# Nanobody substitutions against a putative bacterial nucleotide hydrolase

The target was a bacterial protein annotated as putative 2'-deoxynucleoside 5'-phosphate N-hydrolase 1.

Target sequence: MVYLIKVSAQWQSFIPFYYICTGDLYQSNMKKIYFAGSIRGGREDANLYKQIIEYIQRSHKVLTEHIGNRSLSTTSKGREADEKIYLQDTEWLRGCDLVIAECTSPSLGVGYELAYAERHHKPCFILYDKSRTHLSAMLTGNKYYHIFAYERPEEVFDILDKILGNTSTDALSNNHRQTT

Its site spanned strand residues including L98, F125 and H146, helical residues K162 to L164 and D170, and loop residues such as K31, P123 and G165 to T167. The binder was a 125-residue nanobody.

Starting design: QVQLVETGGGLVQAGGSLRLSCAASGRDINPPYMAWFRQAPGTEREFVALIAILGKTNYADSVKGRFVISRDNDKNMAYLQMNSLKSEDTAIYYCGADRYGKGFLSPSASAYDYWGQGTQVTVSS

Numbering runs sequentially along each chain, without an antibody scheme. All structures and binding effects here were computed, not measured. Each trial modified the baseline, the best design up to that point.

## Trial 1: Y33D, L54A and G101T

The binder changed from Y to D at position 33, L to A at position 54 and G to T at position 101. In CDR1, Y33 had hydrogen-bonded to the backbone of target K162, which G101 in CDR3 grazed. L54 in CDR2 had nestled among target K31, H60, L98 and L164.

Predicted affinity fell, and the baseline stayed. No reliable pose emerged. Alanine may have left a largely hydrophobic patch underfilled, but the three effects could not be separated.

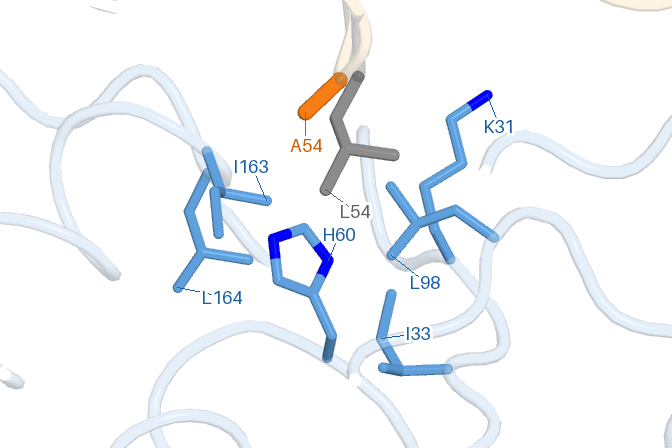
L54A overlaid on the earlier pose near target K31, H60, L98 and L164, with the old side chain gray, the new one orange and target residues blue. Throughout, dashed lines are the polar contacts of just the one model drawn; the discussion ignores those that don't recur across predictions.

## Trial 2: L105V

The substitution was L to V at position 105 in CDR3, where leucine had rested against target T167.

It was computed to be favorable and became the baseline. Valine made no persistent target contact, while binder R99 gained a hydrogen bond to target H146. The shorter side chain may have let the loop settle differently.

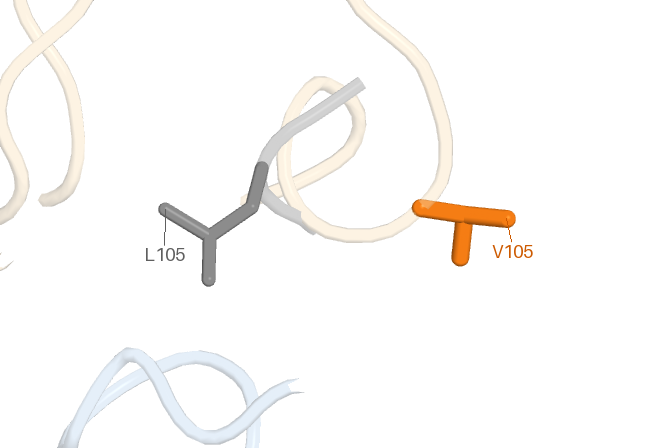
L105V, with the old binder overlaid on the new pose and no target residue near enough to draw.

## Trial 3: D28L, Y33F and G55D

This trial combined D to L at position 28, Y to F at position 33 and G to D at position 55. D28 in CDR1 had brushed target K143 and H146, Y33 had bonded to the target's K162 backbone, and G55 in CDR2 had lacked a lasting contact.

Predicted affinity rose, and all three were carried forward. L28 had no stable contact, F33 lay against target K162 and G165, and D55 formed a salt bridge with target K31. Binder G103 gained a backbone hydrogen bond to target K162, while binder R27 lost its bonds to target N142 and Y144 and neared the like-charged K143. The salt bridge was a plausible contributor, though never tested alone.

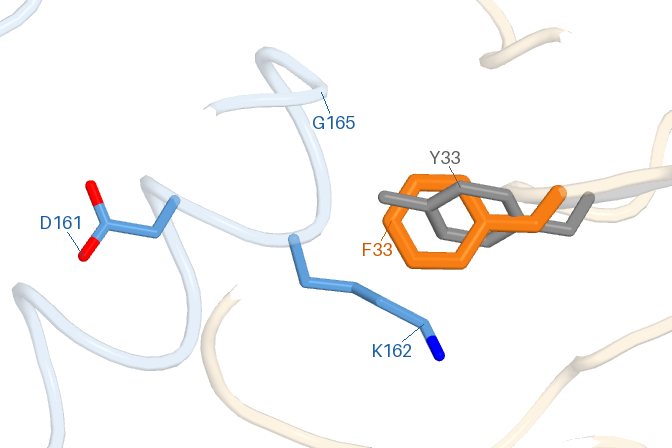
Y33F beside target D161, K162 and G165.

## Trial 4: N30D and D98Y

The substitutions were N to D at position 30 in CDR1 and D to Y at position 98 in CDR3. The backbone of N30 had hydrogen-bonded to target H146, and D98 had formed a salt bridge with target K162.

The pair was predicted to be severely damaging and was dropped. The binder could not be placed reliably. Tyrosine could not preserve the salt bridge, and charge beside the target strand may also have been costly.

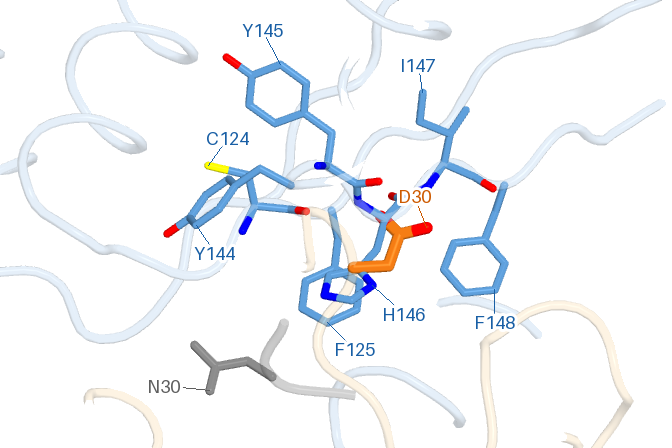
N30D overlaid on the earlier pose near target F125, Y144 and H146.

## Trial 5: P31L

CDR1 changed from P to L at position 31, which had made only glancing contact with target H146.

Predicted affinity was far lower, no dependable pose was found, and proline stayed. So slight a contact did not explain the loss. Proline's ring restricts the backbone and may have held CDR1 in shape.

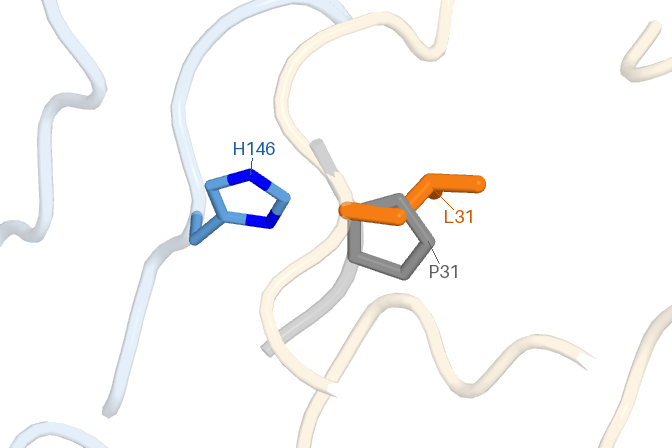
P31L beside target H146.

## Trial 6: I53E and F104L

The binder went from I to E at position 53 in CDR2 and F to L at position 104 in CDR3. I53 had leaned on target P123 and F125, and F104 on target D161, T167, S168 and A171.

Together they were predicted to strongly destabilize the complex, and neither was kept. The pose was uncertain. Burying a carboxylate against nonpolar rings was a likely cost, although L104 could have contributed.

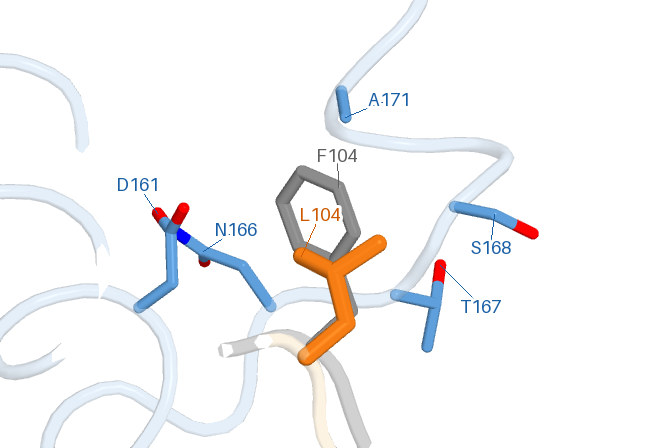
F104L overlaid on the earlier pose near target D161, T167, S168 and A171.

## Trial 7: V105D

The substitution was V to D at position 105. In this baseline, valine had contacted target G165 and N166 and shared a backbone hydrogen bond with N166.

It was computed to be highly unfavorable, gave no credible pose and was discarded. Aspartate may have shed water against this loop without finding a compensating positive charge.

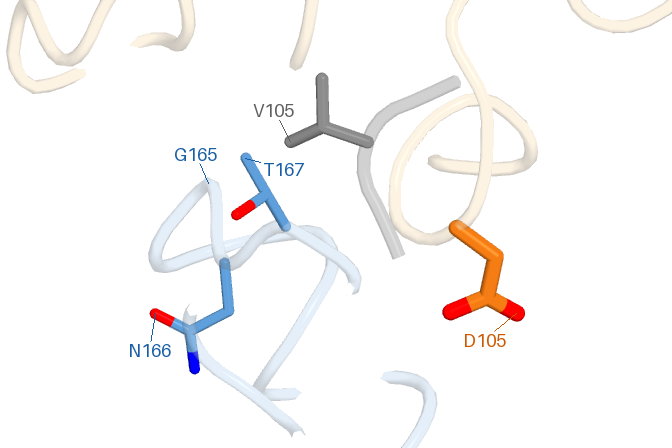
V105D overlaid on the earlier pose near target G165, N166 and T167.

## Trial 8: F104G

A change from F to G at position 104 removed the ring that had lain against target D161, T167, S168 and A171.

Predicted affinity fell sharply, and the baseline stood. No pose could be trusted. In this design, CDR3 may have depended on the ring's contacts or been unable to accommodate glycine's flexibility.

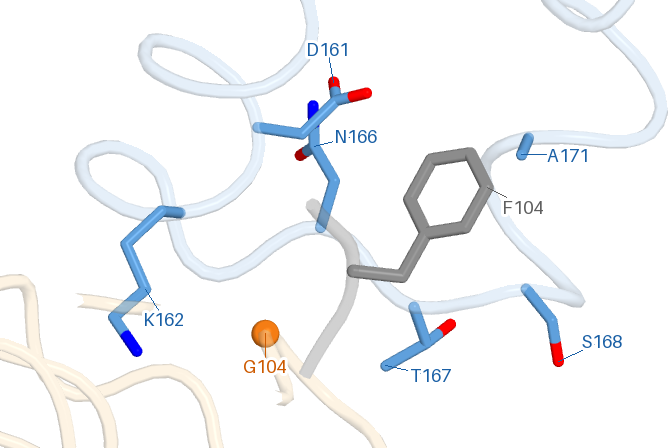
F104G overlaid on the earlier pose near target D161, T167, S168 and A171.

## Trial 9: P32L and R99N

This trial paired P to L at position 32 in CDR1 with R to N at position 99 in CDR3. P32 had touched target F125 and K162, and R99 had hydrogen-bonded to the backbones of target K143 and Y145.

The pair was predicted to be advantageous and entered the baseline. L32 kept proline's contacts and also reached target I163, while N99 only skimmed target H146 and F148. Binder D98 lost its salt bridge, and binder K102 lost contact with target A149 and I159. Fuller hydrophobic packing may have outweighed those losses, but neither substitution was isolated.

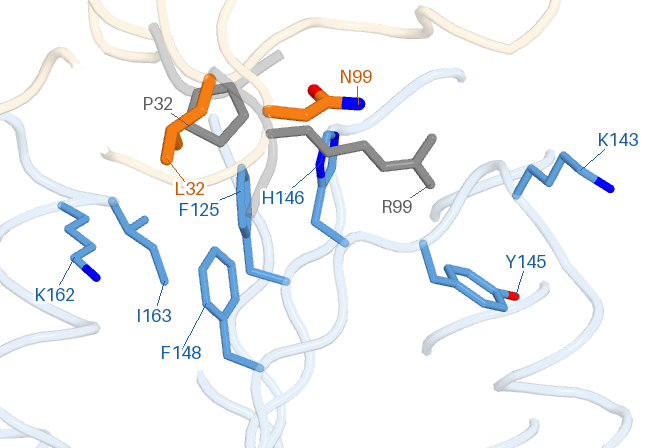
P32L and R99N near target F125, H146, F148, K162 and I163.

## Trial 10: F104G

The substitution F to G at position 104 was applied to the updated baseline, where the ring had contacted target D161, N166 and T167.

This time predicted affinity was higher, and glycine was retained. G104 had no lasting target contact, but binder V105 gained one with target G165. Only positions 32 and 99 differed from trial 8, so those changes apparently made the ring dispensable, perhaps by reseating CDR3.

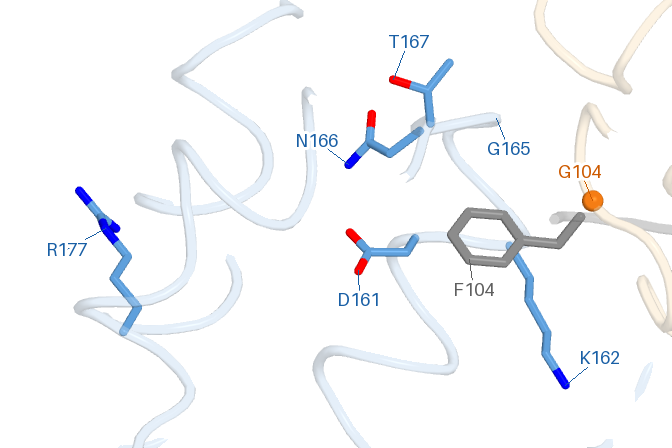
F104G near target D161, G165, N166 and T167.

## Trial 11: G101Q

CDR3 changed from G to Q at position 101, where glycine had grazed target K162.

The change was computed to be unfavorable and was not adopted. Q101 made a backbone hydrogen bond to K162, but the pose shifted, bringing binder F33 against target G165 and binder Y59 against target D24. Accommodating a side chain here may have cost more than the new contacts returned.

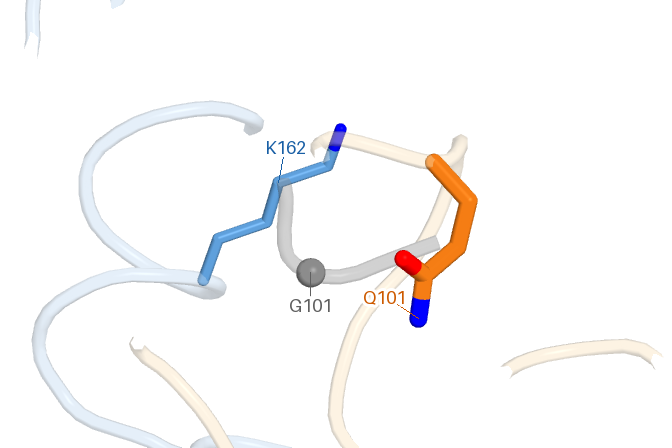
G101Q beside target K162, with the old binder overlaid on the new pose.

## Trial 12: G101D and V105W

The substitutions were G to D at position 101 and V to W at position 105. G101 had lightly touched target K162, and V105 had rested on target G165 and T167.

Predicted affinity fell, so the baseline remained. D101 found no steady partner, whereas W105 kept valine's contacts and added a hydrogen bond to the G165 backbone. The contacts did not explain the decline; losing glycine's conformational freedom was one possibility.

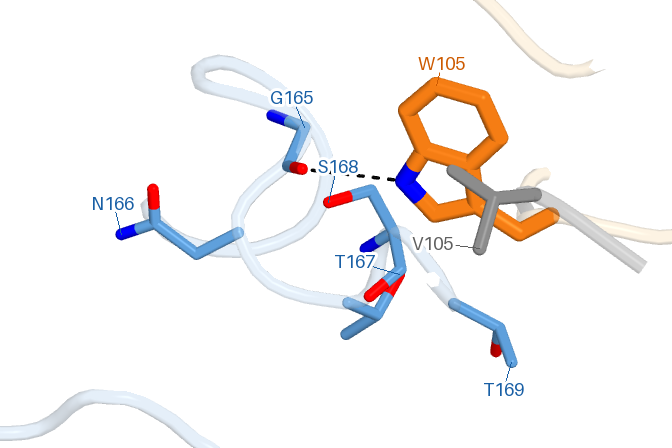
V105W near target G165, N166 and T167, with the old binder overlaid on the new pose.

## Trial 13: I53Y

The binder changed from I to Y at position 53, which had sat among target L98, P123, F125 and I163.

This was predicted to destabilize the complex greatly, and isoleucine stayed. No convincing pose resulted. The patch probably suited a compact nonpolar side chain better than a long ring bearing a hydroxyl.

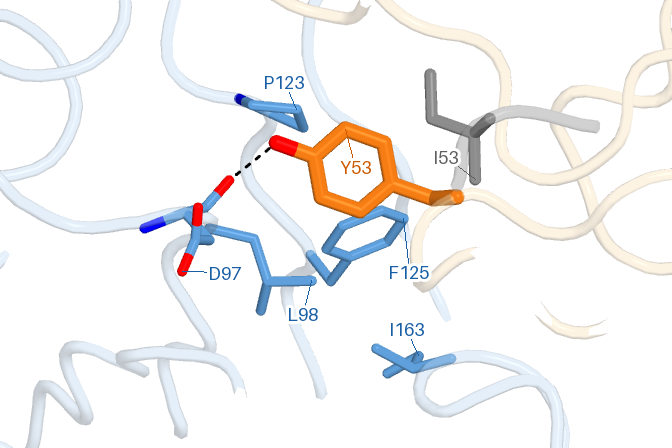
I53Y near target L98, P123, F125 and I163.

## Trial 14: I53K, L54I and D55F

CDR2 took I to K at position 53, L to I at position 54 and D to F at position 55. I53 had occupied the patch around target F125, L54 had contacted target K31, I33, H60, L98 and L164, and D55 had paired with K31.

Predicted affinity was much lower, the pose was unresolved, and the set was rejected. Charge in a hydrophobic patch, altered branching and a lost salt bridge could each have contributed.

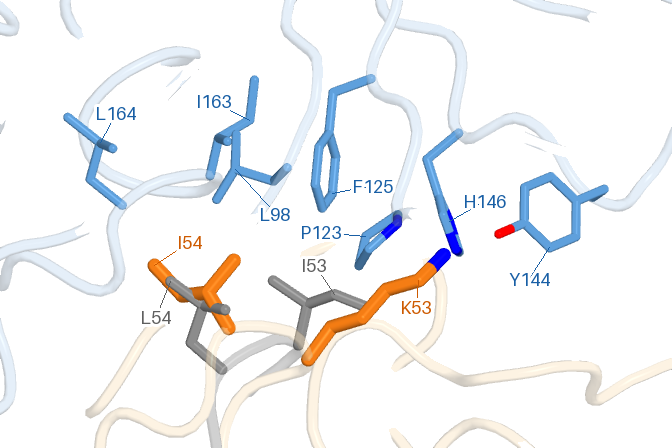
I53K and L54I near target L98, P123, F125, I163 and L164.

## Trial 15: Y100F

The substitution was Y to F at position 100 in CDR3, where tyrosine had brushed target F148 and K162.

It was predicted to be tolerated, with essentially no change, and the baseline kept tyrosine. F100 made the same faint contacts, suggesting that the hydroxyl mattered little.

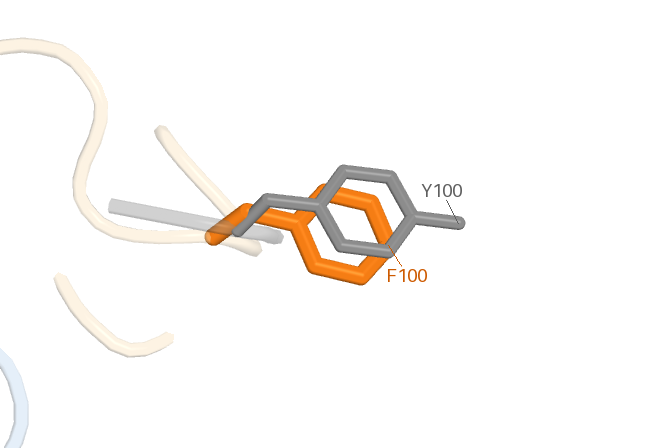
Y100F, with no target residue near enough to draw.

## The final design and the target's preferences

The best design came from trial 10 and carried D28L, P32L, Y33F, G55D, R99N, F104G and L105V. Its predicted affinity was far higher than the starting design's, and its interface was modelled with confidence.

Final design: QVQLVETGGGLVQAGGSLRLSCAASGRLINPLFMAWFRQAPGTEREFVALIAILDKTNYADSVKGRFVISRDNDKNMAYLQMNSLKSEDTAIYYCGADNYGKGGVSPSASAYDYWGQGTQVTVSS

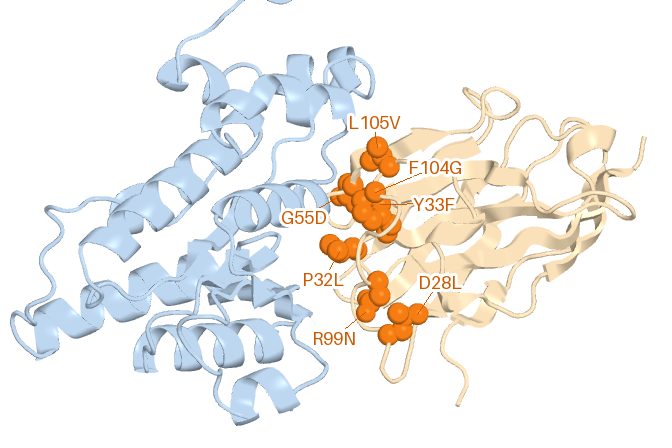
The final complex, with the target pale blue, the binder pale orange and side chains that differ from the start as orange spheres.

The predictions favored an aliphatic core: binder L32, I53 and L54 covering target L98, P123, F125, I163 and L164. Around it, the backbones of binder I29 and N30 hydrogen-bonded to target H146, as did binder N99. Complementary charges lined the edge, with binder D55 meeting target K31 and binder K56 meeting target D170. Small, nonpolar V105 suited target G165 and T167.

The predictions also favored keeping binder P31 and G101 despite their sparse contacts, and favored glycine at position 104 only once L32 and N99 were present. They argued against tyrosine at position 53, aspartate at position 105 and, on evidence from combined substitutions only, charge at position 53 or a smaller side chain at position 54.